Y32 is an exposed tyrosine on a strand of the large ribosomal subunit protein bL25 from Chloroflexota, offering a binder both a ring to lean on and a hydroxyl to hydrogen-bond with. The same face of this target carries charged strand residues, an acidic loop and a helix. Here a nanobody (VHH) against that face goes through a ranked series of mutants, each compared with the parent, meaning the best design so far. All structures and binding effects are computed estimates that only experiments could confirm.

Target: MDTLELKAEVRQTGKGHAKNLRKQGLVPVVMYGQGTDADLLQIDARSLTRVMDEAGTHQLVALKVGRKRPVMALAREIQRDSITRQYLHVDFFKVKMDEKVTASVPLEMVGEAPAVADLGGVLTQGLDQLEIECLPNDLVSSIEVNIENLKEFNDSITVADLAVPEAITILSDPSSMVVKIEAPRKEEELEAAEGEIEAGAEPEVITEARDEEE

Starting nanobody: EVQVVESGGGLVQPGGSLRLSCAASGFISSSSRTFFAWYRQAPGNQHERVAIIARLGDAAYPDSVKGRFTISRDNAKNTGYLQMNSLKSEDTAVYYCARIIIDFDDGEEYNYWGQGTQVTVSS

Folding the sequences together gives this model.
């Protein structure tokens, strides 16, 4: 529903390096698809950052190049400075609204797991994004993962357990773990483990089942 | 240096299929974006780009081959492919693989071509 919009201008080539564009508060961008030619563009860095922080590679962006009508696109390859985290390059793929696309969509945990709330378990997330295929209009901003049925330690949810709209095909490996409840770690233990292990009618030889020592 | 070698051409009857392969090698900088593309040229005609594919698999085609040709790539093997189905006599041409590199730092596009492979569609 919410369409992010971004203004772009055609970039001059051979005139200067990308470093000069970035000094001017601009980021070099390529847009490709539909007709096979690539367009070399530049976009205001503040506007790009605001839009890309939300859209990532999973939300459509309307690119307005100069005075032309906006073109719908998905970001594909994104390069950021490893220290400043500023965007250095972004590739946009022009999408056709009647052709399927692939995207990586965030997984959002919803609800509260009883194994965490009641038993003190630790929620461990395996996948944080899901690879999907769908038409551009069927893209979603996230896939909800309901954790309210995770009632015991070692309960888990895999990709095969996820529910998605019928228009969406999951590409991720169905056996991949999305989330699991683990028992909390215990600190060193000591003398409490030395007590009687089991009760029986007759005395038994006591063996150390595990081992805990200092 | 970037090198490109294509294979898979041949003679086929109308309605038939062929699969072309394009093996690429050579260093490519991290400031570059790479594409595989297929072009064709029949005698007396200019080169026509019939497919292009980006690193992550996004592809585009002109109307003349859309629905009949499919480009793909295997990034681990650094190889591109063109599957050609429902071939027509007008598809007869020499087919060239191109490795297209766009360098974001200087804004230049670099093209590296193979030697070409003949595709002939004839009964």
């Amino acid at each position: 529903m919410d369409t992010l919009e971004l203004k772009a201008e055609v970039r001059q080539t051979g005139k200067g390096h990308a470093k000069n564009l970035r000094k001017q508060g601009l980021v070099p961008v390529v847009m490709y698809g539909q007709g096979t030619d690539a367009d070399l563009l530049q976009i205001d860095a503040r506007s790009l950052t605001r839009v890309m922080d939300e859209a990532g590679t999973h939300q459509l962006v309307a690119l307005k190049v100069g005075r032309k009508r906006p073109v719908m696109a998905l970001a594909r390859e994104i390069q950021r400075d490893s220290i400043t985290r500023q965007y250095l390059h972004v590739d946009f793929f022009k999408v056709k609204m009647d052709e399927k696309v692939t995207a990586s969509v965030p997984l959002e945990m919803v609800g509260e797991a009883p194994a965490v709330a009641d038993l003190g378990g630790v929620l461990t997330q395996g996948l944080d994004q899901l690879e999907i295929e769908c038409l551009p209009n069927d893209l979603v901003s996230s896939i909800e993962v309901n954790i309210e049925n995770l009632k015991e330690f070692n309960d888990s949810i895999t990709v095969a357990d996820l529910a998605v709209p019928e228009a969406i095909t999951i590409l991720s490996d169905p056996s991949s773990m999305v989330v699991k409840i683990e028992a909390p770690r215990k600190e060193e233990e000591l003398e409490a483990a030395e007590g009687e292990i089991e009760a029986g009618a007759e005395p038994e030889v006591i063996t150390e089942a595990r081992d805990e020592e200092e | 240096e970037v090198q490109v070698v294509e294979s898979g051409g041949g003679l086929v009857q109308p309605g038939g299929s062929l699969r072309l392969s394009c093996a690429a090698s050579g260093f490519i900088s991290s400031s570059s974006r790479t594409f595989f593309a297929w072009y064709r040229q029949a005698p007396g005609n200019q080169h026509e780009r019939v497919a292009i594919i980006a690193r992550l698999g996004d592809a585009a085609y002109p109307d003349s081959v859309k629905g009949r040709f499919t480009i793909s790539r295997d990034n681990a093997k650094n190889t591109g492919y063109l599957q050609m189905n429902s071939l027509k006599s007008e598809d007869t041409a020499v087919y060239y693989c191109a490795r297209i590199i766009i360098d974001f730092d200087d804004g230049e596009e670099y093209n590296y071509w193979g030697q070409g492979t003949q595709v002939t569609v004839s009964s």

Numbering runs sequentially along each chain, with no antibody scheme. At the start, the binder's R33 in CDR1 forms salt bridges with target E77 and D91. In CDR2, R55 also pairs with target E77, while D58 meets target Y32, R76 and F93. CDR3 reaches toward target R11, G14 and H89.

With E109R in CDR3, the modelled complex seems more tightly bound. The glutamate has no stable partner, whereas the arginine forms a salt bridge with target D37. Replacing a negative charge with a positive one near this acidic loop plausibly accounts for the gain. This mutant becomes the parent.

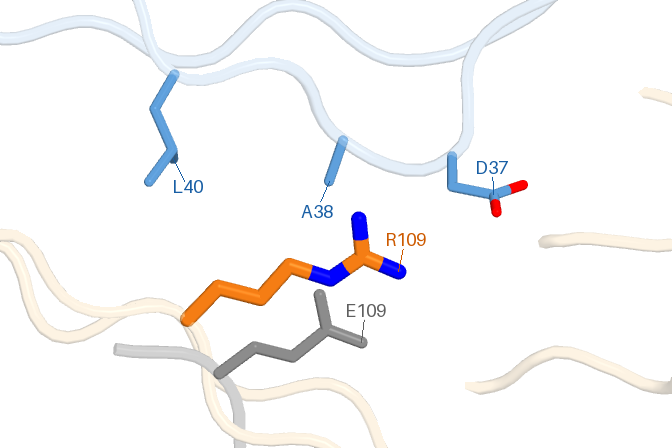
E109R beside target D37, A38 and L40, with the old side chain gray, the new one orange and target residues blue. In every panel, a dashed line is a polar contact in that particular model; the text follows the consensus of the predictions, so the two can differ.

The change R55Y modifies CDR2, and predicted affinity falls sharply. The arginine's salt bridge to target E77 disappears, and the tyrosine finds no lasting contact in its place. A neutral ring is probably a poor substitute for a long, charged side chain facing a carboxylate. The parent keeps R55.

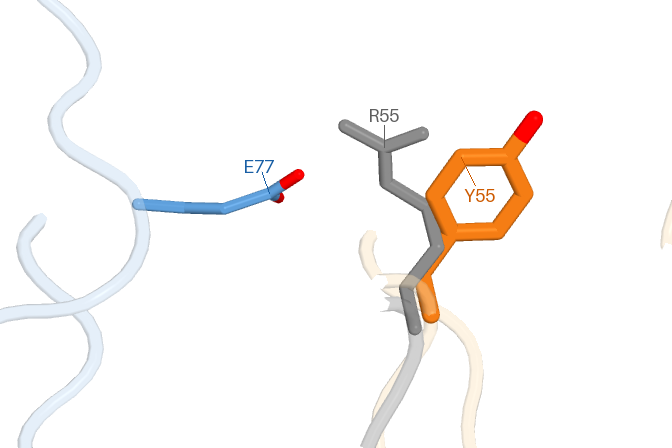
R55Y near target E77.

The binder bearing D58G, in CDR2, is predicted to perform much like the parent. The aspartate hydrogen-bonds to target Y32, pairs with R76 and rests against both of them and F93, while glycine only grazes these residues. New contacts may compensate, including a hydrogen bond from the backbone of binder G57 to target Y32. With no clear gain, D58 stays.

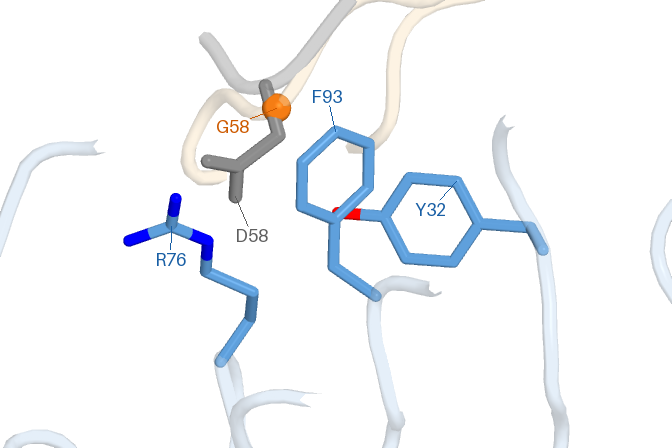
D58G among target Y32, R76 and F93.

Relative to the parent, D58L greatly weakens the predicted association. Leucine cannot make the aspartate's hydrogen bond or salt bridge, and it has no reliably modelled position. Since glycine gives up the same bonds at little cost, the likelier problem is nonpolar bulk in a tight, partly polar spot. The change is dropped.

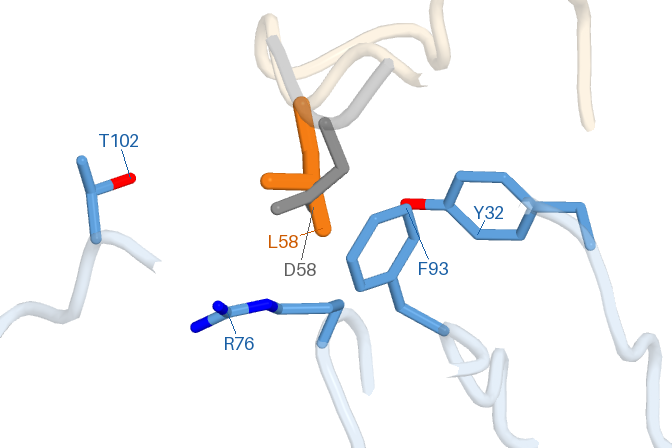
D58L with target Y32, R76, F93 and T102.

Together, I100L and D106E in CDR3 may make the binder more potent, according to the prediction. L100 settles against target D37, which the isoleucine only brushes. E106, like the aspartate before it, makes just glancing contact around target G14 and H17, while neighboring binder D105 gains a backbone-to-backbone hydrogen bond with target A18. The loop may sit better overall, but neither change can be credited alone. Both carry forward.

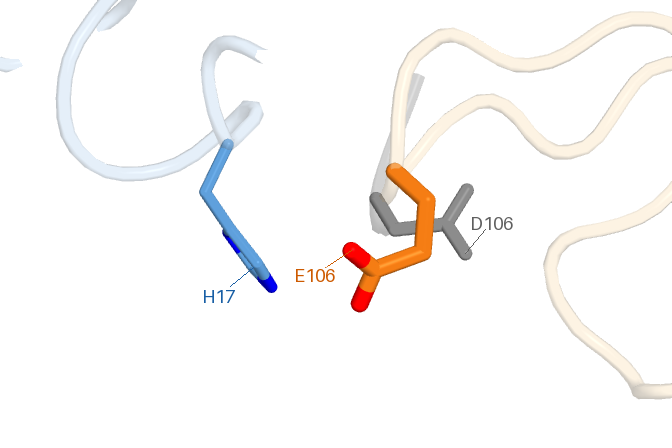
D106E next to target H17.

For F104L in CDR3, the computed verdict is roughly neutral. Leucine preserves the backbone hydrogen bond to target R11 and the contact with H89, but not the ring's contact with V30. Elsewhere, binder E108 gains a hydrogen bond to the backbone of target G14, and binder I102 leaves target A38. An aromatic ring seems optional here, though the parent retains it.

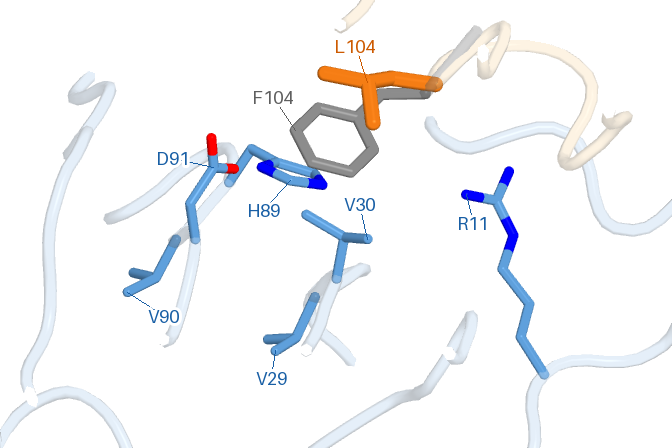
F104L with target R11, V30, H89 and their neighbors.

With D58R, the modelled complex seems far more loosely bound. In place of the aspartate's well-defined contacts is an arginine that cannot be positioned with confidence. Its length and a positive charge beside target R76 could both be liabilities. The parent is unchanged.

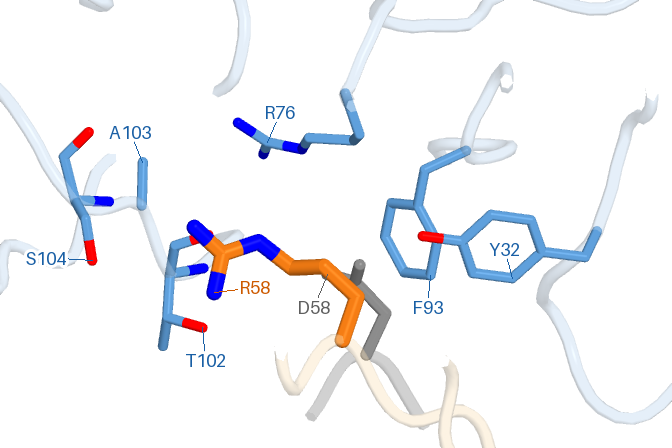
D58R with target Y32, R76, F93 and nearby residues.

When R55Y is applied to the current parent, with its altered CDR3, predicted affinity falls. As before, tyrosine forfeits the salt bridge to target E77 and holds on to nothing else. Binder R33 also stops packing against E77. The penalty is smaller this time, but its direction is the same in both backgrounds, and R55 stays.

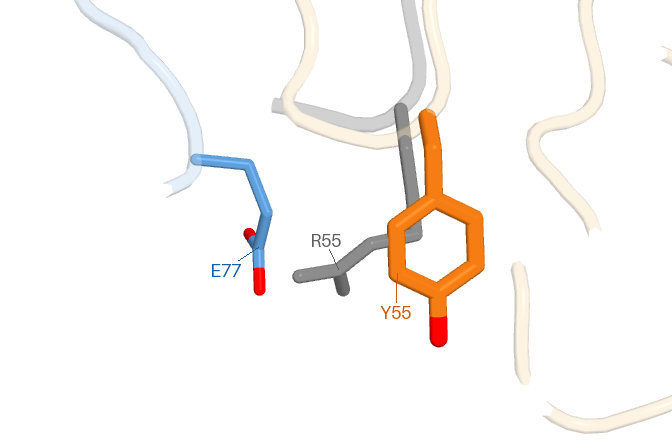
R55Y alongside target E77.

The binder bearing R33P in CDR1 and A54G in CDR2 is predicted to underperform the parent by a wide margin. Proline still touches target D91 but loses the salt bridges to E77 and D91 and the hydrogen bond to H89. Glycine gives up most of the alanine's contact with target Y32, and binder D58 loses its hydrogen bond to that tyrosine. Lost charge pairing, lost packing and altered backbone flexibility could all contribute, so the blame cannot be divided. Neither change is kept.

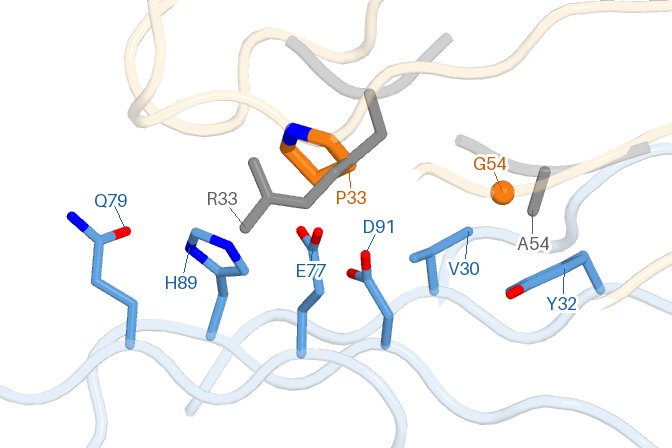
R33P and A54G with target residues including Y32, E77, H89 and D91.

Relative to the parent, R33H combined with Y61E in CDR2 weakens the computed association. Histidine hydrogen-bonds to target H89 and D91 and lies against V30, but this shorter, mostly neutral side chain makes no salt bridges. At binder position 61, a faint contact with target Q34 and K96 gives way to no stable contact. The lost charge at 33 is a reasonable suspect, although this pair does not isolate it. Both changes are set aside.

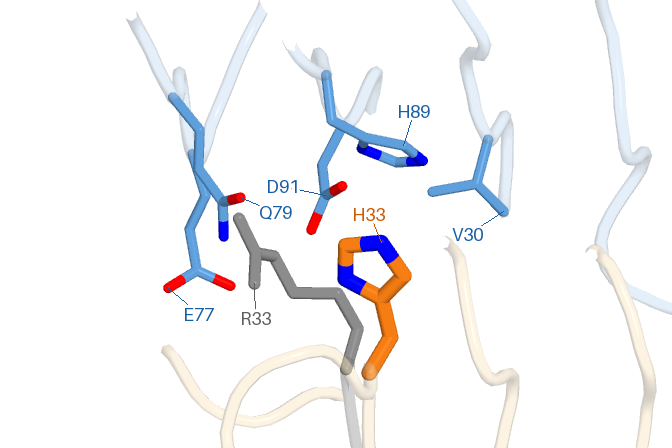
R33H among target V30, E77, Q79, H89 and D91.

The adjacent CDR2 changes R55L and L56F are expected to leave the binder much less potent. F56 rests on target E77 as the original leucine does, but L55 loses the salt bridge. Binder R33 also loses its hold on E77, and framework R49 its hydrogen bond to the backbone of target T36. Leaving E77 without its positive partners is probably costly, whichever change is responsible. The parent stands.

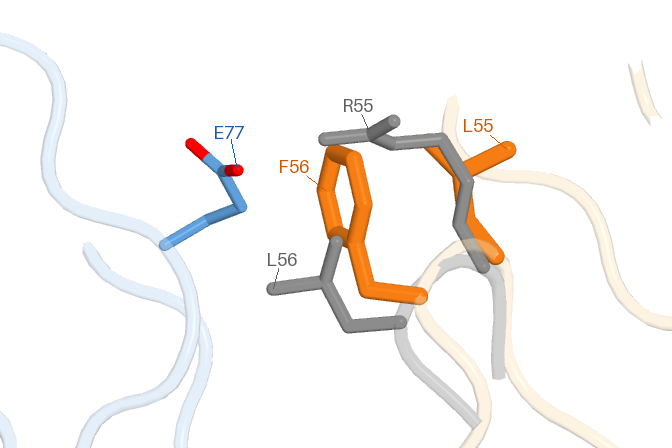
R55L and L56F beside target E77.

For G107L in CDR3, the computed verdict is stabilizing for binding. Glycine merely skims the surface, while leucine nestles against target H17, A18, L21 and P28, a largely nonpolar patch where the helix meets a strand. Binder F35 and I102 also gain contact with target V30. Burying this surface seems to outweigh the loss of the backbone hydrogen bond from binder F104 to target R11. This mutant becomes the parent.

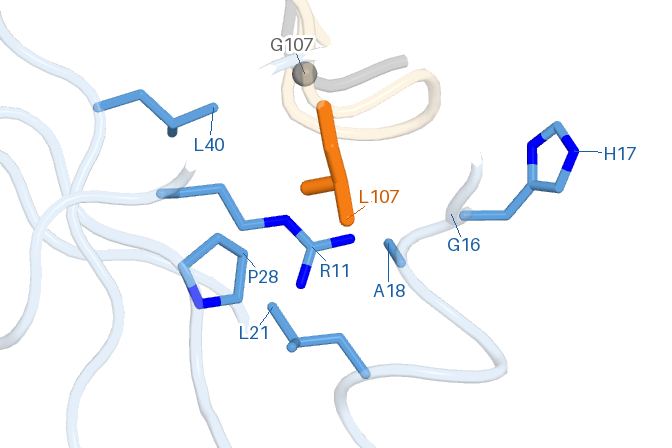
G107L with target H17, A18, L21, P28 and surrounding residues.

With D58M, the complex seems more loosely bound in the prediction. Methionine still lies against target Y32, R76 and F93, but without the hydrogen bond or salt bridge. Taken with glycine, leucine and arginine, this suggests that the position tolerates either aspartate or an empty space, but not a bulkier group lacking the aspartate's polar bonds. D58 is retained.

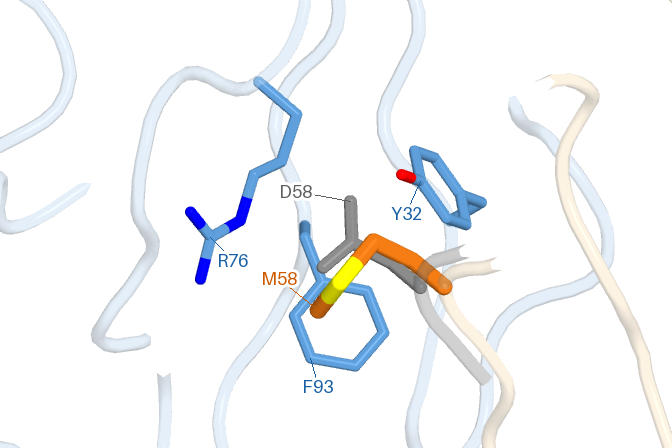
D58M against target Y32, R76 and F93.

D105Y and L107V modify CDR3 together, and predicted affinity holds about steady. Tyrosine keeps the hydrogen bond to target A18, which makes sense for a bond between backbones. Valine stays on target H17 and A18 while trading L21 and P28 for R11 and L40. A smaller hydrophobic residue may therefore suffice, though the changes could also offset each other. Neither is adopted.

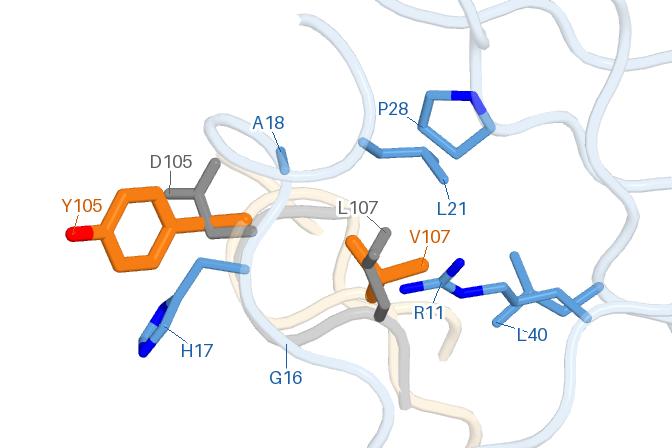
D105Y and L107V with target residues including R11, H17, A18, L21, P28 and L40.

The binder bearing R33H alone is predicted to fall far short of the parent. Histidine hydrogen-bonds to target E77 and H89 and touches D91, yet the salt bridges to E77 and D91 are gone. Binder F35 also loses contact with target V30, as do binder I52 and L100 with target D37. This mutant isolates position 33 and suggests that hydrogen bonds cannot replace the arginine's charge and reach. R33 stays.

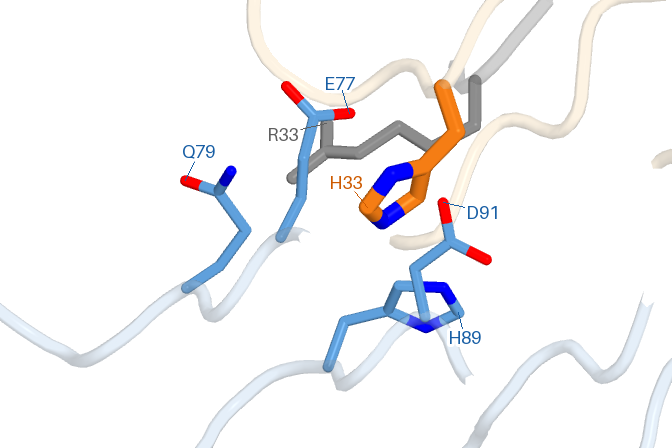
R33H facing target E77, Q79, H89 and D91.

Relative to the parent, R109N leaves the predicted association essentially unaltered. In this parent, the arginine hydrogen-bonds to the backbone of target D37 and A38, and its earlier salt bridge is absent. Asparagine instead rests against target T13. Since a neutral residue does about as well, the benefit of E109R may owe much to removing the glutamate's negative charge. The parent keeps R109.

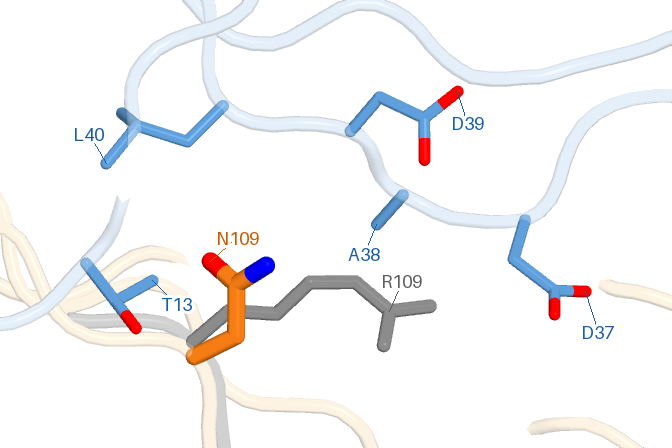
R109N near target T13, D37, A38, D39 and L40.

The best design of the series carries E109R, I100L, D106E and G107L. It is predicted to bind far better than the start, with moderate confidence in the modelled interface.

Final nanobody: EVQVVESGGGLVQPGGSLRLSCAASGFISSSSRTFFAWYRQAPGNQHERVAIIARLGDAAYPDSVKGRFTISRDNAKNTGYLQMNSLKSEDTAVYYCARLIIDFDELERYNYWGQGTQVTVSS

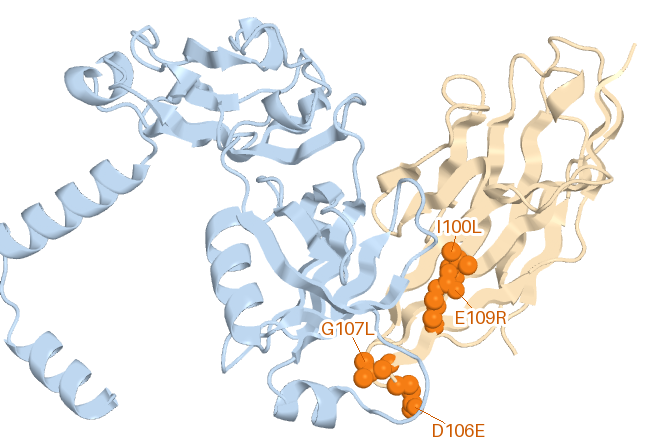
The whole final complex, with the target pale blue, the binder pale orange and side chains that differ from the start as orange spheres.

For this target, the predictions favor arginines at binder positions 33 and 55, the first paired with target E77 and D91 and the second with E77. Every mutant that replaces either one fares worse. At binder position 58, facing target Y32, R76 and F93, they favor aspartate and tolerate glycine, while leucine, methionine and arginine are best avoided.

In CDR3, the predictions favor a hydrophobic side chain over glycine at 107, to cover the patch around target A18, L21 and P28. They also favor L100 with E106 as a pair, and accept phenylalanine or leucine at 104, beside target H89. At 109, arginine or asparagine is expected to serve, whereas glutamate is a poorer neighbor for target D37.